A binder for the Piso0_005636 protein of Pichia sorbitophila faced a chemically mixed site. Aromatic and aliphatic side chains lay among positively charged arginines and lysines, with stretches of exposed backbone in between. The problem was to cover the greasy parts while giving the polar groups acceptable partners.

Target sequence: MSSYSTVKATNWRFVELGRVVLINNKDLGAIVEIIDQRRVLIDGPKIQRQAIALTKVVLTPIVLPNLPRGARTGTVTKKWAAADIDAKWAATAWSKKLASRQRRADLTDFERFQVLVLKKQRRYAVKKAIAKA

The starting design, a 63-residue minibinder with two main helices: DDYEELSPEERARRNARMWAIFDRVMEELMEELEANPDASDEEADEIEYRYQARYMRELARVP

All structures and binding effects described here were predicted by computer, and none was measured in a laboratory. A script chose the mutations, applying each set to the current lead, the best design up to that point.

## Trial 1: Position 60

The Ala60 to Gln variant was built from the starting design and was predicted to bind neither more nor less strongly. Near the end of helix 2, alanine had made backbone hydrogen bonds with the target's Thr10 and Asn11. Glutamine rested against Thr10, with backbone bonds to Asn11 and Arg13. Such bonding needs no particular side chain, which may explain the indifference. Alanine stayed.

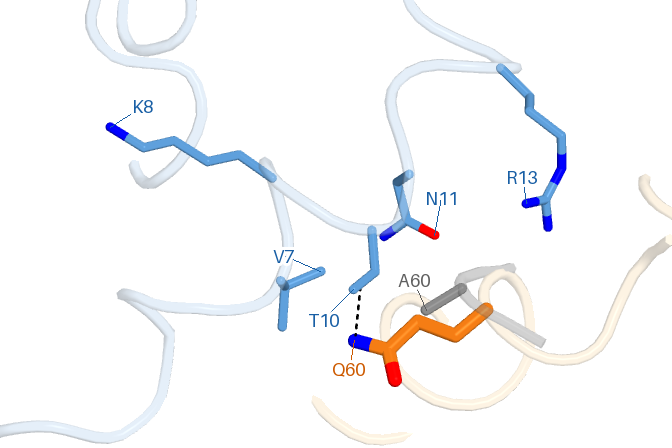
Binder Ala60 to Gln near target Thr10, Asn11 and Arg13, with the old side chain gray, the new one orange and target residues blue. These views use one predicted model apiece and draw its polar contacts as dashes; a bond that most other predictions lack is treated as absent in the text.

## Trial 2: Positions 15, 22 and 63

For Asn15 to Asp, Phe22 to Gln and Pro63 to Gly together, the computed binding call was a loss. In helix 1, Asn15 had hydrogen-bonded to the target's Arg19 and Pro61 backbone, while Phe22 lay against its Pro61, Trp89, Thr92 and Trp94. The binder's terminal Pro63 only grazed target Arg13. The variant could not be placed reliably, no single mutation could be blamed, and all were dropped.

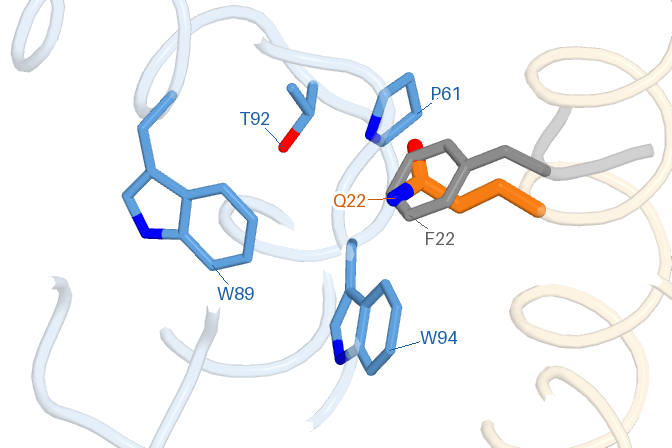
Binder Phe22 to Gln, with target Pro61, Trp89, Thr92 and Trp94.

## Trial 3: Position 48

Glu48 to Asp made no predicted difference. This helix 2 glutamate had leaned on the target's Arg101 and formed a salt bridge with it. The shorter aspartate hydrogen-bonded to target Asn25 instead, apparently an even trade. The current lead was unchanged.

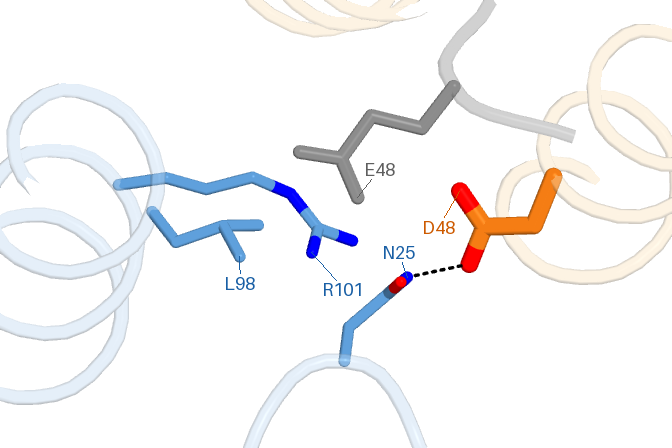
Binder Glu48 to Asp, with target Asn25, Leu98 and Arg101.

## Trial 4: Positions 2, 26 and 48

Combining Asp2 to Pro, Met26 to Ala and Glu48 to Asp was a predicted gain for binding. Position 2, in the opening loop, had no lasting target contact either way. In helix 1, Ala26 kept methionine's contacts with the target's Ala93 and Trp94 but lost Lys97, and neighboring binder Val25 now reached Trp94. Asp48 engaged both target Asn25 and Arg101.

A smaller residue at 26 may have let the helix settle closer, though its effect was not isolated. All three mutations entered the current lead.

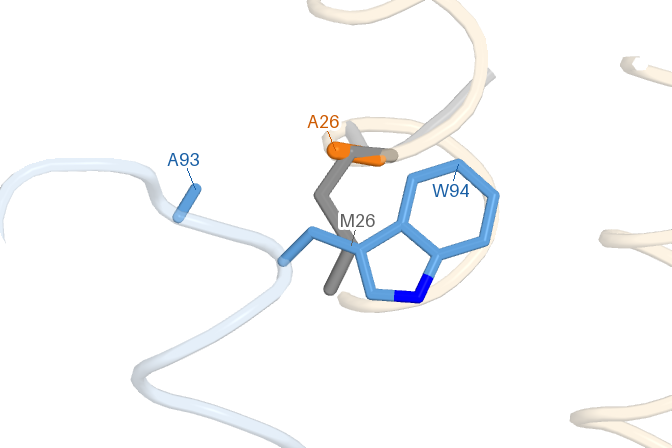
Binder Met26 to Ala beside target Ala93 and Trp94, with the old binder laid onto the new pose.

## Trial 5: Position 60

Ala60 to Gln, on this new background, performed on a par with the current lead in the predictions. Alanine's contact with the target's Thr10 gave way to backbone hydrogen bonds with Asn11 and Arg13, and binder Met56 and Leu59 gained contacts along the same stretch. The additions brought no evident benefit, so alanine remained.

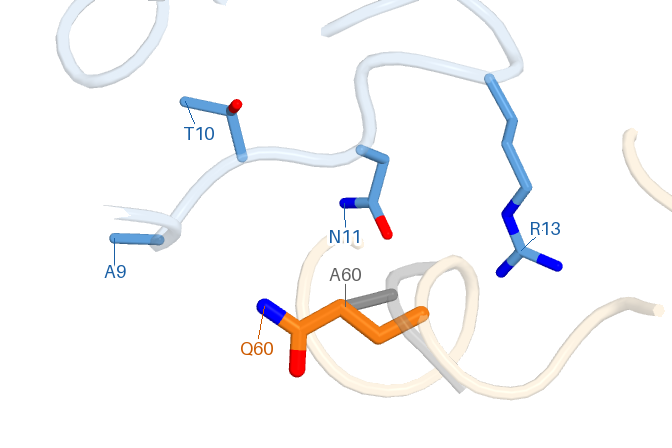
Binder Ala60 to Gln, with target Ala9, Thr10, Asn11 and Arg13.

## Trial 6: Position 48

The Asp48 to Gln variant was modelled as neither a stronger nor a weaker binder. Neutral glutamine lay against the target's Asn25, giving up the hydrogen bond there and the salt bridge to Arg101. Binder Asp41 also lost its salt bridge to target Arg112. These charge pairs seemed dispensable, perhaps because water competes well for exposed charges. Aspartate was retained.

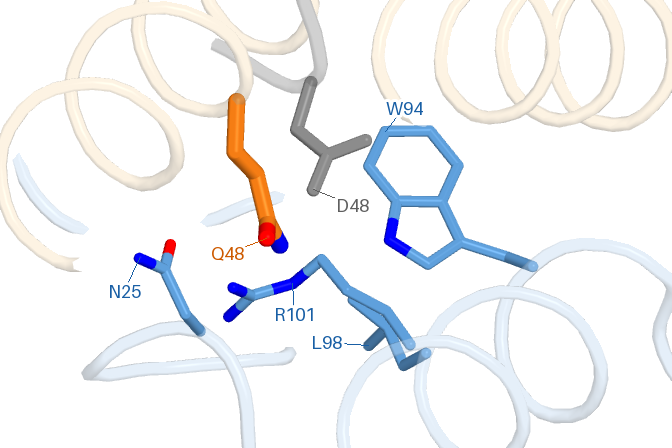
Binder Asp48 to Gln, with target Asn25, Trp94, Leu98 and Arg101.

## Trial 7: Position 22

The predicted binding call for Phe22 to Gln alone was a large loss. The ring had nestled among the target's Pro61, Trp89, Thr92 and Trp94, and without it no dependable complex emerged. A polar amide is a poor substitute for a broad nonpolar face against proline and tryptophan, so the binder had probably lost an anchor. Phenylalanine stayed.

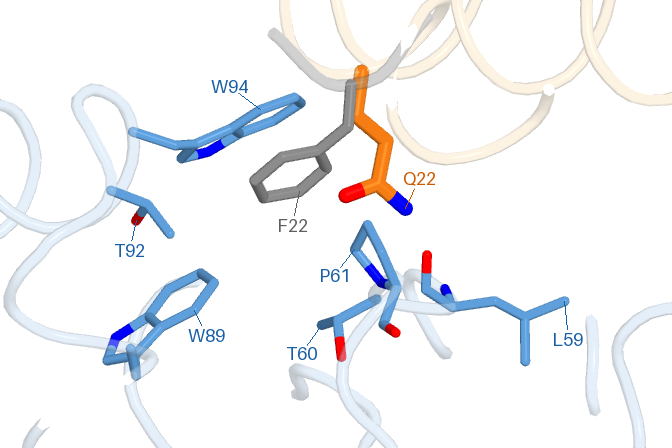
Binder Phe22 to Gln near target Pro61, Trp89, Thr92 and Trp94, with the variant laid onto the earlier design's pose.

## Trial 8: Positions 15, 23 and 46

Asn15 to Gln, Asp23 to Glu and Glu46 to Ala were together predicted to bind better. Gln15 preserved the hydrogen bonds to the target's Arg19 and Pro61 backbone. Further along helix 1, Glu23 brushed target Thr92 and Ala93, where aspartate had held no steady contact. Position 46, in helix 2, stayed off the interface.

Meanwhile, binder Arg11 approached the like-charged target Arg19, and the bridge from binder Asp41 to target Arg112 was lost. The contacts did not explain the gain, although all three new residues generally favor helices more than the old ones. All were carried forward.

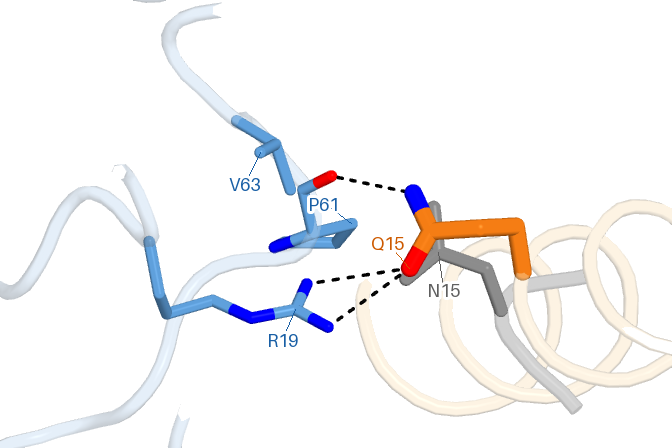
Binder Asn15 to Gln, with target Arg19, Pro61 and Val63.

## Trial 9: Position 33

Leu33 to Lys was a computed loss for binding. Late in helix 1, leucine had rested against the target's Lys97, whose long hydrocarbon stem can serve as a nonpolar surface. Lysine gave up that contact and put a positive charge near target Arg101. Repulsion and lost packing plausibly both contributed, and leucine was kept.

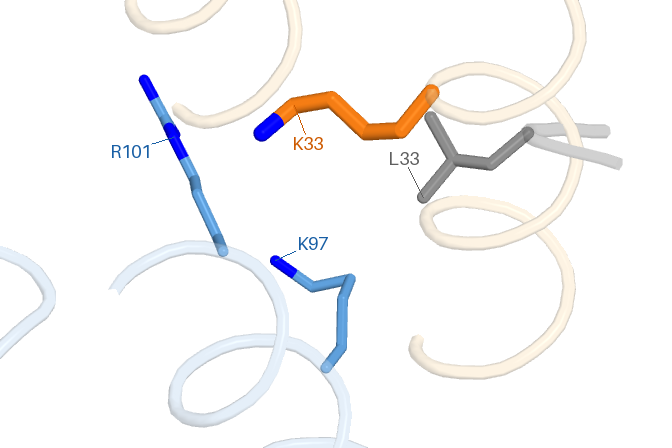
Binder Leu33 to Lys, with target Lys97 and Arg101.

## Trial 10: Positions 2, 11 and 59

With Pro2 to Thr, Arg11 to Leu and Leu59 to Lys, the design performed far worse than the current lead in the predictions. Pro2 had no stable target partner, but Arg11 in helix 1 had formed a salt bridge with the target's Glu16, and Leu59 in helix 2 had touched its Asn11 and Phe14. The variant's placement was uncertain. Losing the bridge or putting a charge against an aromatic ring could each have hurt. None was kept.

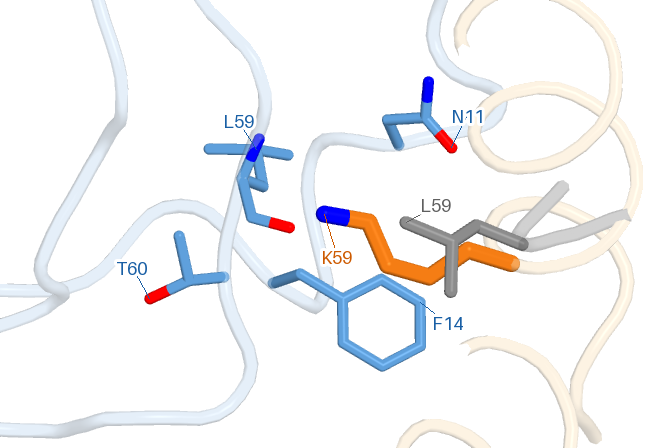
Binder Leu59 to Lys near target Asn11, Phe14, Leu59 and Thr60, with the variant laid onto the earlier design's pose.

## Trial 11: Position 18

The Met18 to Ala variant came out as the stronger predicted binder. From helix 1, methionine had touched the target's Phe14, Arg19, Leu59, Thr60 and Pro61, whereas alanine reached only Phe14. Elsewhere, binder Met56 gained target Val58 and binder Phe22 lost target Thr60. Contact alone did not account for the improvement, but methionine may have been crowded, or costly to hold still. Ala18 joined the current lead.

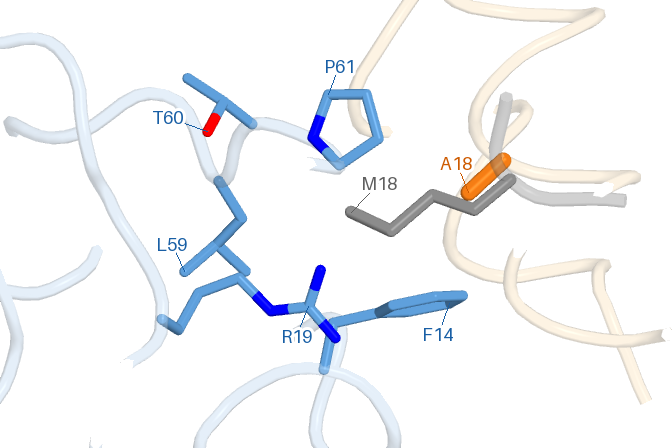
Binder Met18 to Ala, with target Phe14, Arg19, Leu59, Thr60 and Pro61.

## Trial 12: Position 19

For Trp19 to Leu, the modelled binding call was a large loss. This helix 1 tryptophan had spanned the target's Pro61, Ile62 and Thr92, while leucine reached only Pro61. Being hydrophobic was evidently not enough, and the breadth of the ring system probably mattered. Tryptophan stayed.

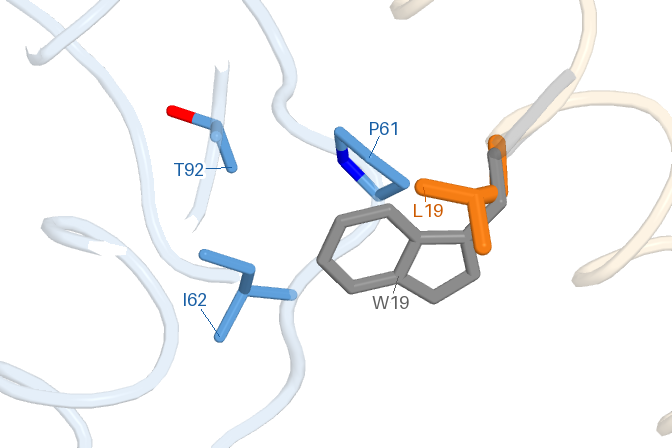
Binder Trp19 to Leu, with target Pro61, Ile62 and Thr92.

## Trial 13: Position 29

Leu29 to Ala was predicted to bind better. Leucine had pressed on the target's Trp94 and Lys97 from helix 1, and alanine only skimmed Lys97. However, binder Phe22 regained target Thr60 and binder Leu33 reached target Arg101, while binder Asp48 let go of target Asn25. Removing bulk may have allowed the helix to seat more comfortably. The mutation was carried forward.

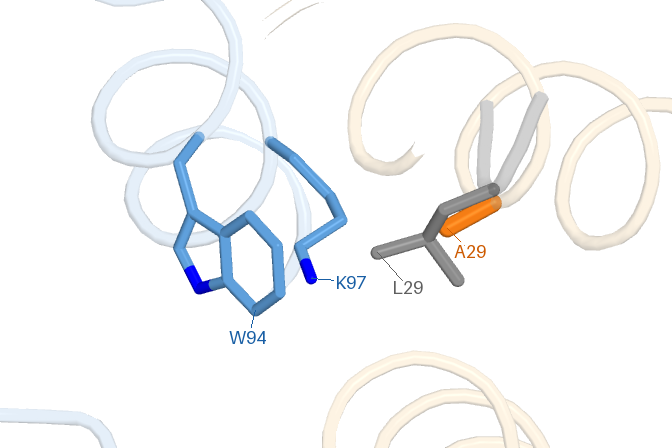
Binder Leu29 to Ala, with target Trp94 and Lys97.

## Trial 14: Positions 22, 30 and 48

The set of Phe22 to Gln, Met30 to Tyr and Asp48 to Trp was a large predicted loss for binding, with no trustworthy bound arrangement. Besides the aromatic anchor, it replaced a helix 1 methionine lying on the target's Lys97 and an aspartate bridging to its Lys97 and Arg101. Gln22 had been very damaging alone, so little could be learned about the other two mutations. All were discarded.

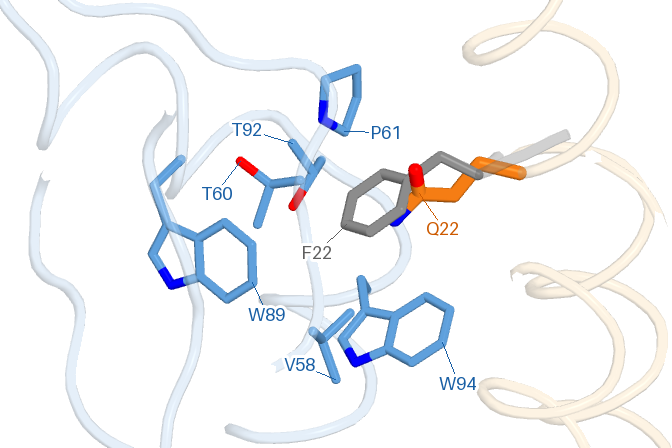
Binder Phe22 to Gln near target Pro61, Trp89, Thr92 and Trp94, with the variant laid onto the earlier design's pose.

## Trial 15: Position 23

The Glu23 to Asp form was computed to perform level with the current lead. Glutamate had by now formed a hydrogen bond to the backbone of the target's Ala93, and the shorter aspartate held no lasting contact. That bond appeared to contribute little. Glutamate remained.

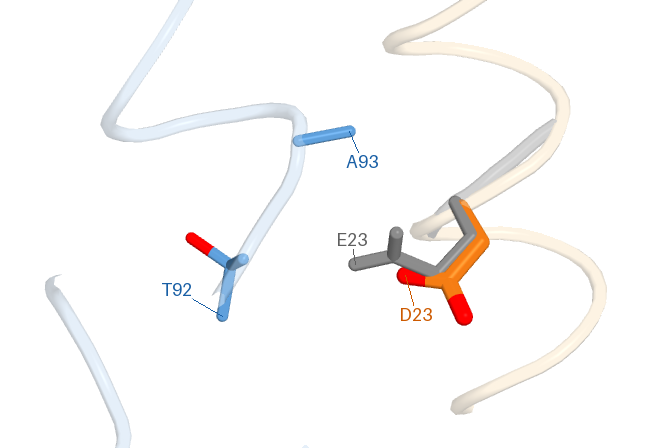
Binder Glu23 to Asp, with target Thr92 and Ala93.

## Trial 16: Positions 15, 55 and 59

The variant carrying Gln15 to Asp, Tyr55 to Val and Leu59 to Glu was predicted to be much the weaker binder. Gln15 had bonded to the target's Arg19 and Pro61 backbone. In helix 2, Tyr55 had touched target Val58 and Trp94 and hydrogen-bonded to the backbone of target Leu59. The binder's own Leu59 had covered target Phe14 and Leu59.

No convincing complex was found. Aspartate cannot donate a side-chain hydrogen bond to a carbonyl, valine lacks tyrosine's reach, and glutamate suits greasy surfaces poorly. Any of these could have contributed, and none was adopted.

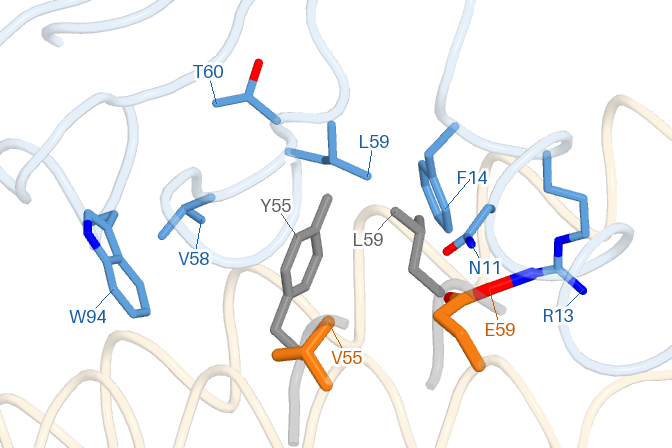
Binder Leu59 to Glu and Tyr55 to Val near target Phe14, Val58, Leu59 and Trp94, with the variant laid onto the earlier design's pose.

## Trial 17: Position 52

The predicted binding call for Gln52 to Leu was a gain. In the middle of helix 2, glutamine had hydrogen-bonded to the target's Asn25 and touched its Val58 and Trp94. Leucine lost the bond but stayed in contact with these residues and added target Tyr4 and Leu22. This largely nonpolar setting probably suited a hydrocarbon better than an amide.

Binder Ala18 also gained target Pro61, and binder Ala29 settled onto target Trp94 and Lys97, while a few contacts lapsed, including binder Tyr55's with Trp94. Leu52 was kept.

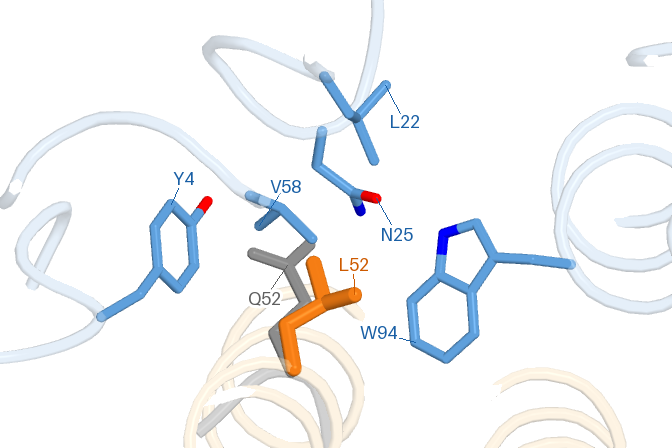
Binder Gln52 to Leu, with target Tyr4, Leu22, Asn25, Val58 and Trp94.

## What the target wants

The Leu52 variant was the best design overall, with a confidently modelled interface and far better predicted binding than the start. It also carried Pro2, Gln15, Ala18, Glu23, Ala26, Ala29, Ala46 and Asp48.

Final sequence: DPYEELSPEERARRQARAWAIFERVAEEAMEELEANPDASDEEADAIDYRYLARYMRELARVP

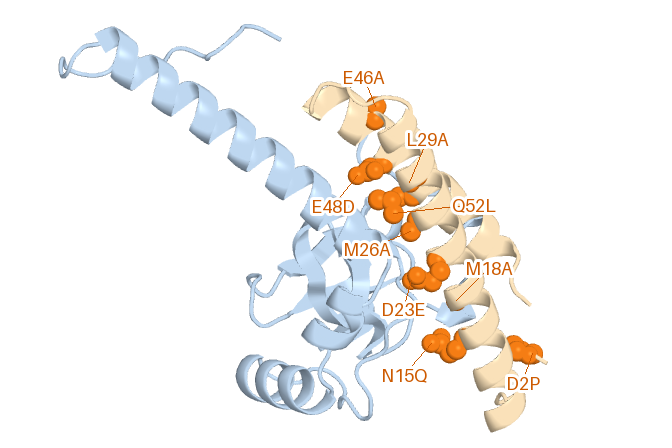
The final complex, with the target pale blue, the binder pale orange and side chains that differ from the start as orange spheres.

The predictions favored large aromatics at binder positions 19 and 22, covering the target's surface around Pro61, Thr92 and Trp94. Along the same helix they preferred small side chains, with alanine at 18 and 29 and, less certainly, at 26. They also favored leucine at 52, by target Leu22 and Val58, and at 33, against the target's Lys97 and Arg101.

The binder's Arg11 salt bridge, Gln15 hydrogen bonds and Tyr55 and Leu59 packing looked worth preserving, although these positions were only changed in groups. Binder positions 23, 48 and 60 tolerated the polar substitutions tested singly. The predictions argued against a polar replacement for Phe22, a smaller one for Trp19, and positive charge at 33 beside the target's Arg101.